# Side-chain replacements in a minibinder against Nocardia thioredoxin

The starting design was an 89-residue, three-helix minibinder that rested against thioredoxin from Nocardia mainly through helices 1 and 3.

Target: MATRALTQQDFRQVVASNHIVLVDFWADWCGWCKRFAPVYDASSVTHPQIVHATVNGETEPALAAMAELTGYPTIMAFREGLPVYKHAGYLTAAQLEDVVQQVQWMDMDEFRRQAAEQLRQQQAAQQQATTPETAAAPAAHRAGLAGGPPQYGWPGLRAR

Starting binder: SERERLRRMKEILKEYINLFIFFAERIFEDAPDLYEDFKAKAEALKAEIDAAPDSEEAVQELIREVKELGKNNQVLVDVFAKLRRKNNQ

Modelled complex:
């Protein structure tokens, strides 16, 4: 078996320290996951230099929550520690190979440049929305905390 | 043991925040103001996690806030989807 099971304990280290990591999020009850497993295994044999990880989303609820899973299987790809691909649903061997090739040959300089610009635009749009902090539920919960005022240390929540 | 479980959840949440800081550092290599803004928000949330009570209600709210902080991951996925479309032209 060329695939590698991950848990919350080793997920960050593996993703952060390997050039390309694929992750197959699966569940025991998921029939499409069983059909995808041989497709994924074949890819791991074809591309031994790419980490083909598996995560049981039912036993790793923190990883499932972090990945914001909407169904199974879900395939993610990480390139140089960055999440670059997420697909909920079965992929054929040809579709998976296409993902592998695009991740393998992506222009990381262009990707980083466009990602930073998109996040910059997103941040600027949030600042132009000049409404007072309206996340009342988080602020109410934080207001009940003992010690210093964490609400003050998070200006968007307490800058009123 | 219930309190111990909730403390472990809080430690896990801080590890995921550190991963988001890790992503931000790489994305904003040439934009340190954006990195520092994100890092400040992330560090404030870690401090809030440390200060929060070890209760189910508090931990569930922290989970929601950490998920909100991590929405930048979808931006990265969307940017690559756009670049893949461009490569197919």

On binder helix 1, F23, R26 and I27 covered the target strand around L82 and P83. On helix 3, L76, V79, F80 and L83 gathered around target F111. All structures and binding effects here were computed, not measured.

## 1. F23V + K86H

With F23V + K86H, engagement with the target was predicted to be preserved. On helix 1, F23 had touched target F78 and P83, whereas valine met L82 and P83 in a shifted pose. On helix 3, histidine gave up K86's marginal contact with target Q114. The shift may have compensated for the missing ring. Neither replacement was kept.

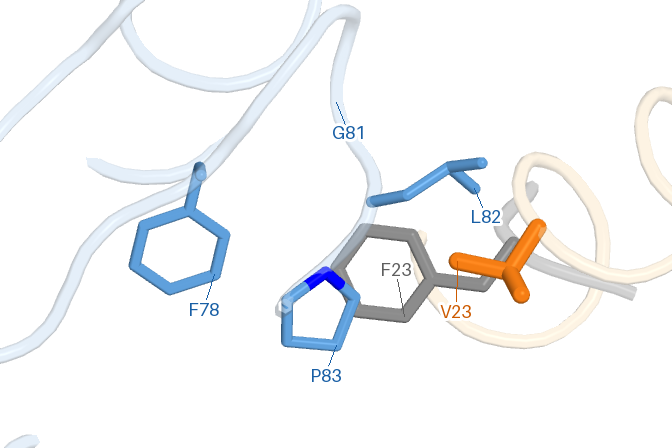
F23V beside target F78, L82 and P83, with the old side chain gray, the new one orange and target residues blue. Throughout, dashed lines are the polar contacts of just the one model drawn; some don't hold up in repeat predictions, and the text doesn't count them.

## 2. F23Y + K67N

For F23Y + K67N, the model expected binding to fall. Tyrosine retained target P83 but lost F78, while position 67 on helix 3 traded a faint contact with target E68 for a hydrogen bond to W154. A hydroxyl may be costly in the greasy surroundings of position 23, but neither replacement was tested alone. Both were dropped.

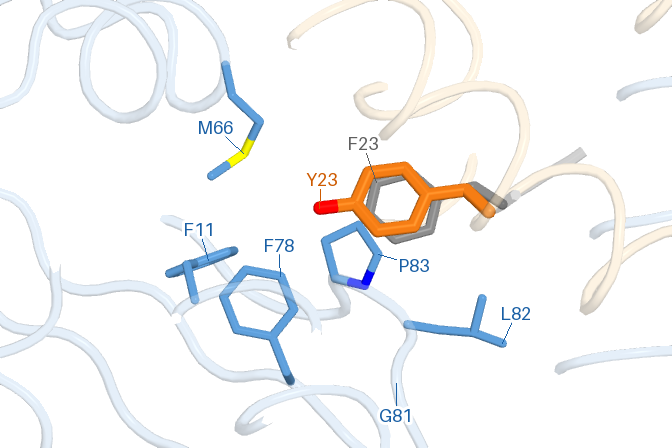
F23Y among target F11, M66, F78 and P83.

## 3. I27A + N73I

With I27A + N73I, predicted binding went up. On helix 1, alanine only grazed target L82 and L119, where I27 had rested. On helix 3, N73 had hardly reached target P83, but isoleucine lay against both P83 and M66. A nonpolar side chain plausibly suited that patch better, though the credit belongs to the pair. This became the working design.

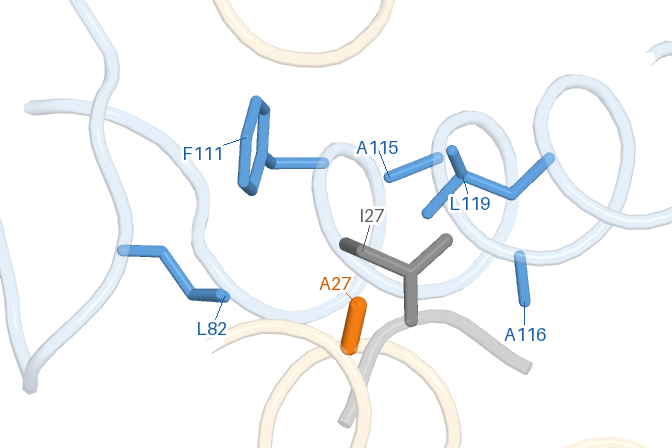
I27A near target L82, A116 and L119.

## 4. Q60V

When Q60V was applied, modelled binding went up. This helix 3 residue left target Y152 and only brushed L157, so its own contacts did not explain the gain. Elsewhere, binder Y16 gained hydrogen bonds to target E68 and the A65 backbone, while some other contacts disappeared. Q60V was carried forward.

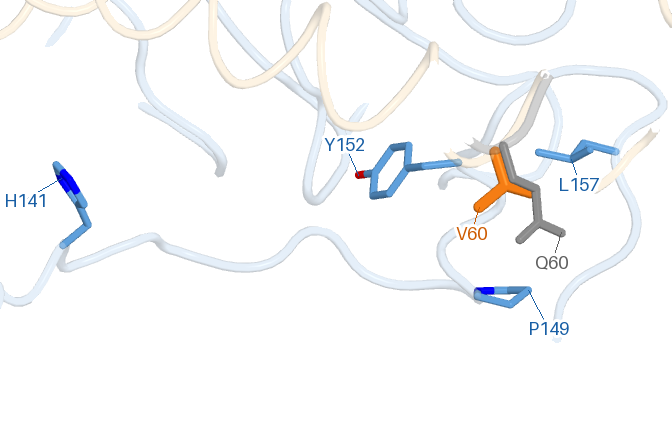
Q60V with target H141, P149, Y152 and L157.

## 5. F80I

With F80I, the binder was expected to bind far less tightly. The helix 3 phenylalanine had filled a pocket lined by target V84, Y85, Q102, V103, M106 and F111. Isoleucine reached only V84 and F111, suggesting that hydrophobicity was not enough without the ring's length and flat face. F80 stayed.

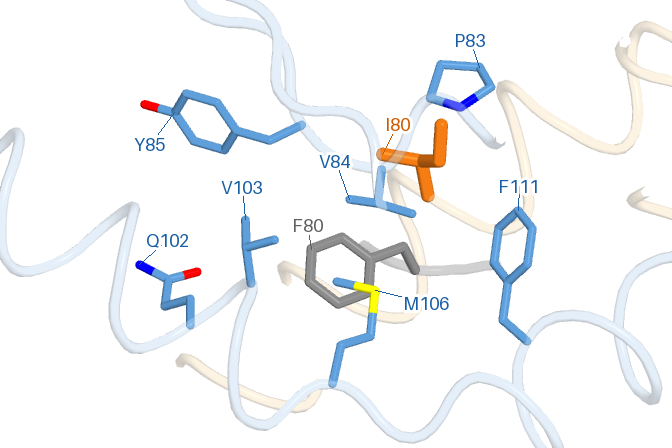
F80I among target V84, Y85, Q102, V103, M106 and F111.

## 6. N88F

With N88F, the predicted association seemed to hold. Near the end of helix 3, a hydrogen bond to target Q102 gave way to ring contact with the same residue, apparently an even trade. The working design kept N88.

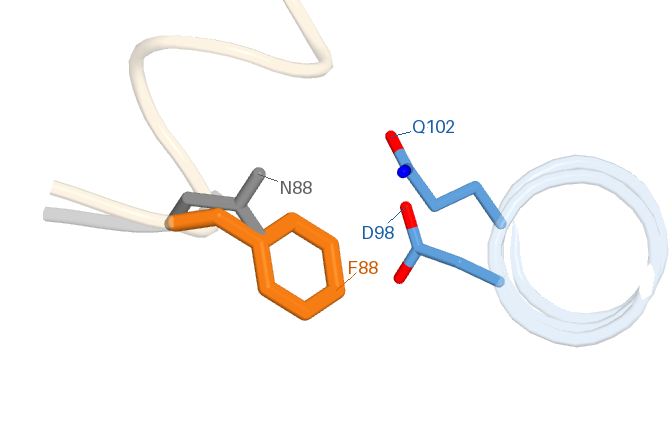
N88F beside target D98 and Q102.

## 7. Y16W + R26W

Taking on Y16W + R26W left predicted engagement greatly impaired. Position 16 lost its hydrogen bonds to target A65 and E68 and lay against F11 and M66. Position 26 kept target L82 and a backbone hydrogen bond to R112 but left G81. The pose shifted, perhaps to accommodate two bulky rings on helix 1. Both were discarded.

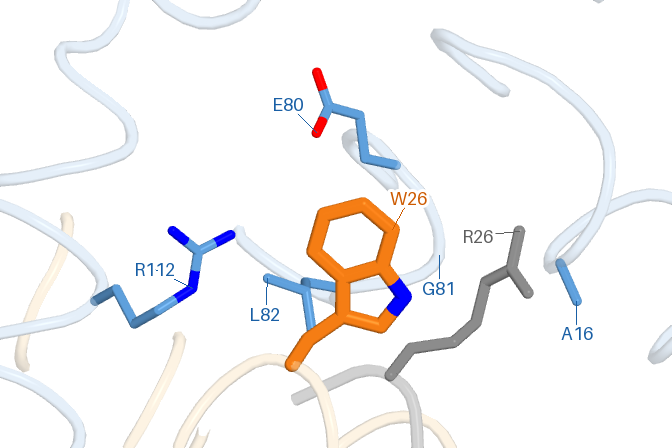
R26W near target G81, L82 and R112.

## 8. L76M

For L76M, binding was expected to fall. On helix 3, methionine kept leucine's contacts with target P83 and F111 and added L119, while binder Y16 lost its hydrogen bonds. The longer, more flexible chain may have fitted less snugly despite touching more. L76 was retained.

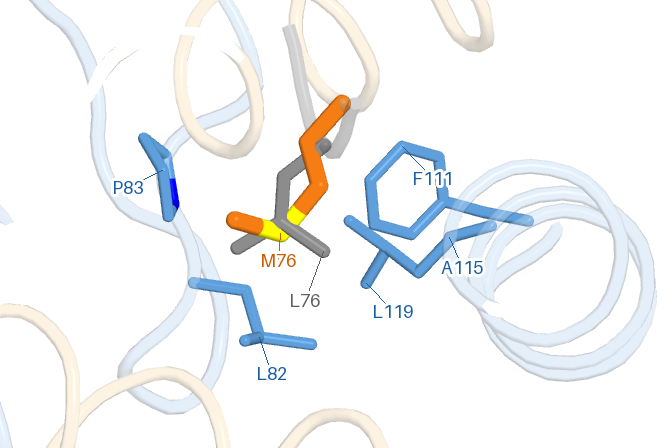
L76M among target P83, F111 and L119.

## 9. E56N

With E56N, computed binding went down sharply. E56 on helix 3 had formed a salt bridge with target R158, whereas the shorter, neutral asparagine found no lasting partner. A separate bridge from binder R84 to target D98 also vanished. Lost charge pairing was a plausible cause, and E56 stayed.

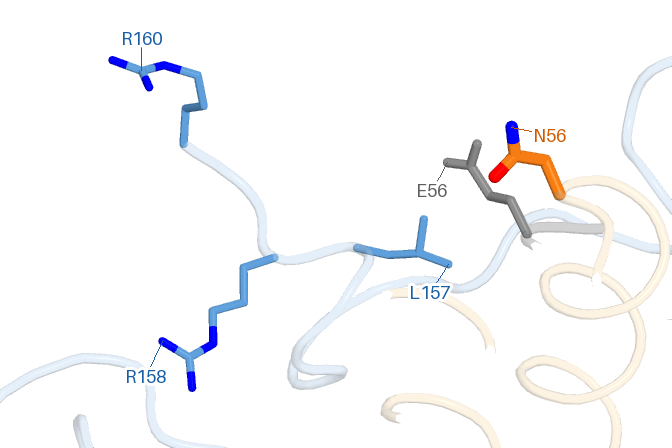
E56N beside target L157, R158 and R160.

## 10. E56H + L76M

When E56H + L76M was applied, predicted binding went down. Histidine exchanged the bridge to target R158 for contact with L157, and methionine again added L119 to P83 and F111. L76M had been unfavorable alone, so histidine's share was unclear. The working design was unchanged.

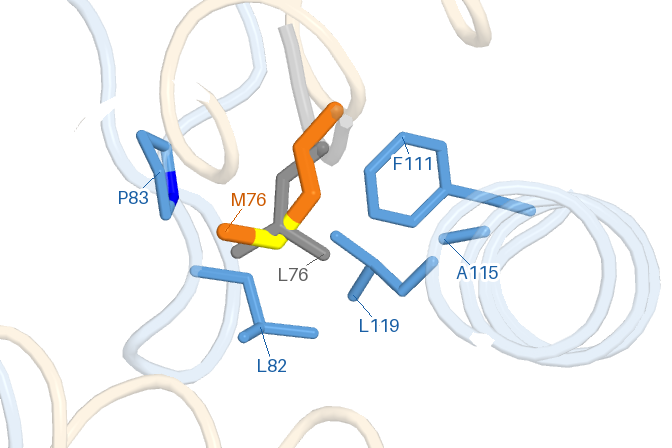
L76M with target L82, P83, F111, A115 and L119.

## 11. R26G + D78E

With R26G + D78E, the binder was expected to bind much less tightly. Glycine lost R26's contact with target G81 and its backbone hydrogen bond to R112, and only skimmed L82. On helix 3, glutamate gave up just a faint touch on target Q118. Glycine, which also tends to destabilize helices, was the likelier cause, though it was not isolated. Neither was kept.

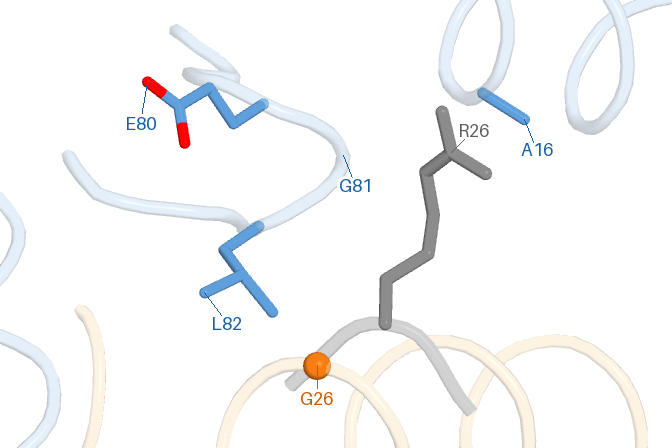
R26G near target A16, E80, G81 and L82.

## 12. F28L + F80L

With F28L + F80L, the modelled association seemed to deteriorate severely. On helix 1, position 28 kept target L119 but lost A115 and A116. Leucine at 80, like isoleucine before it, reached only target V84 and F111. That again suggested an underfilled pocket, although F28L may have contributed. Both phenylalanines stayed.

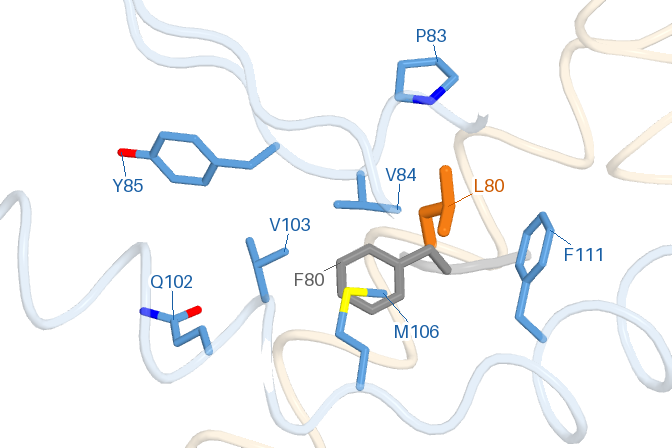
F80L among target V84, Y85, V103, M106 and F111.

## 13. Y16A

Once the binder took on Y16A, its predicted engagement was enhanced. Tyrosine had touched target M66 and W154 and hydrogen bonded to A65 and E68, while alanine merely grazed A62 and A65. However, binder F20 and I73 now settled onto target M66, and binder L19 onto target L63.

Removing the ring may have let these hydrophobic neighbors close in. Hydrogen bonds at an interface replace bonds to water, so their net value can be small. Y16A joined the working design.

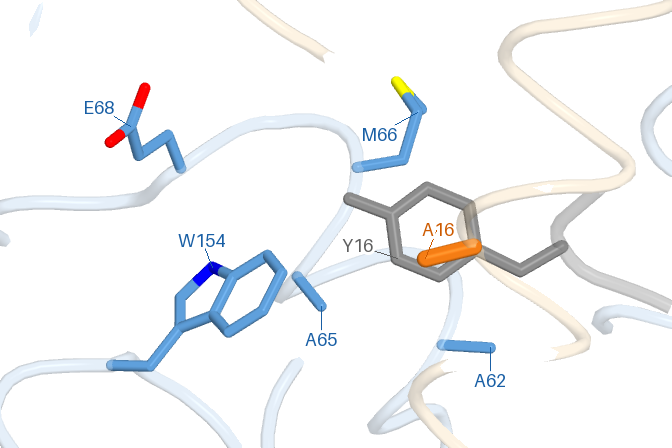
Y16A with target A62, A65, M66, E68 and W154.

## 14. L34Q + E56I

For L34Q + E56I, the model expected binding to hold. On helix 2, position 34 swapped contact with target R120 for hydrogen bonding to Q123. Position 56 lost only a marginal contact with target Y152. The pair was not adopted.

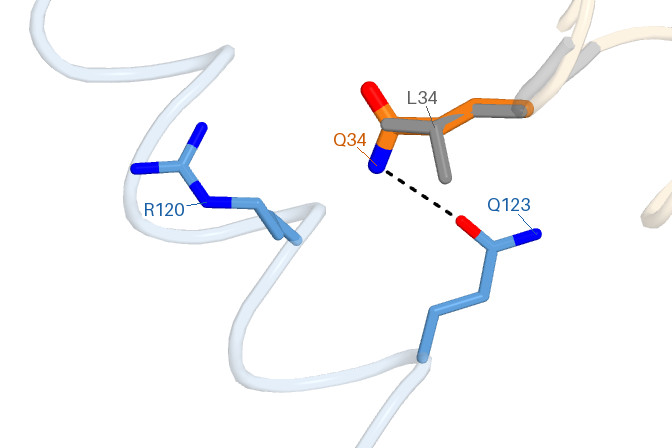
L34Q beside target R120 and Q123.

## 15. E56I

With E56I alone, predicted binding stayed put. Isoleucine made no stable contact, but in this working design E56 only brushed target Y152 and no longer bridged to R158. That may explain the contrast with E56N, since there was now little to lose. E56 remained.

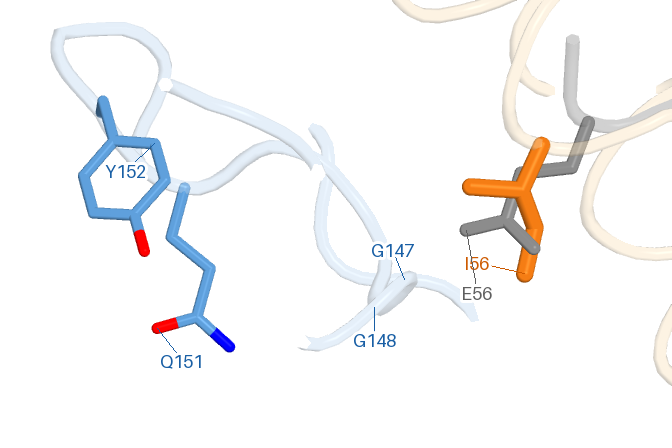
E56I near target G147, G148, Q151 and Y152.

## 16. D37Q

When D37Q was applied, computed binding stayed flat. On helix 2, aspartate had scarcely reached target Q123, while the longer glutamine hydrogen bonded to Q123 and Q127. Competition from water may have cancelled the benefit. It was not carried forward.

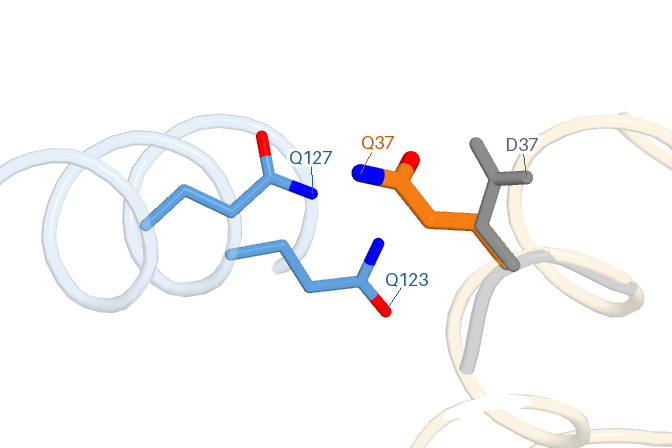
D37Q beside target Q123 and Q127.

## The final design and what the target favors

The best design was number 13, carrying Y16A + I27A + Q60V + N73I. It was predicted to bind far better than the start, with a confidently modelled interface.

Final binder: SERERLRRMKEILKEAINLFIFFAERAFEDAPDLYEDFKAKAEALKAEIDAAPDSEEAVVELIREVKELGKNIQVLVDVFAKLRRKNNQ

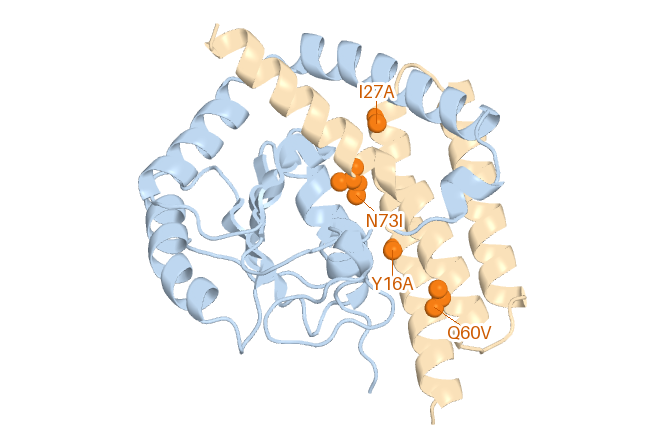
The final complex, with the target pale blue, the binder pale orange and side chains that differ from the start as orange spheres.

The predictions favored a hydrophobic interface carried by helices 1 and 3. On helix 3, they preferred phenylalanine at 80 in the pocket between target V84, V103, M106 and F111, leucine over methionine at 76, and valine over glutamine at 60. Around target M66, they favored a small residue at binder position 16, with nonpolar L19, F20 and I73 covering the patch. Isoleucine at 73 and alanine at 27 were supported only as a pair.

The predictions argued against shrinking binder F80, and against removing E56's charge while it paired with target R158. Paired replacements also cautioned, less firmly, against glycine or tryptophan at 26, tyrosine at 23 and leucine at 28. Extra hydrogen bonds from helix 2 brought no predicted gain, so the priority was side chains sized to fit the target's nonpolar patches.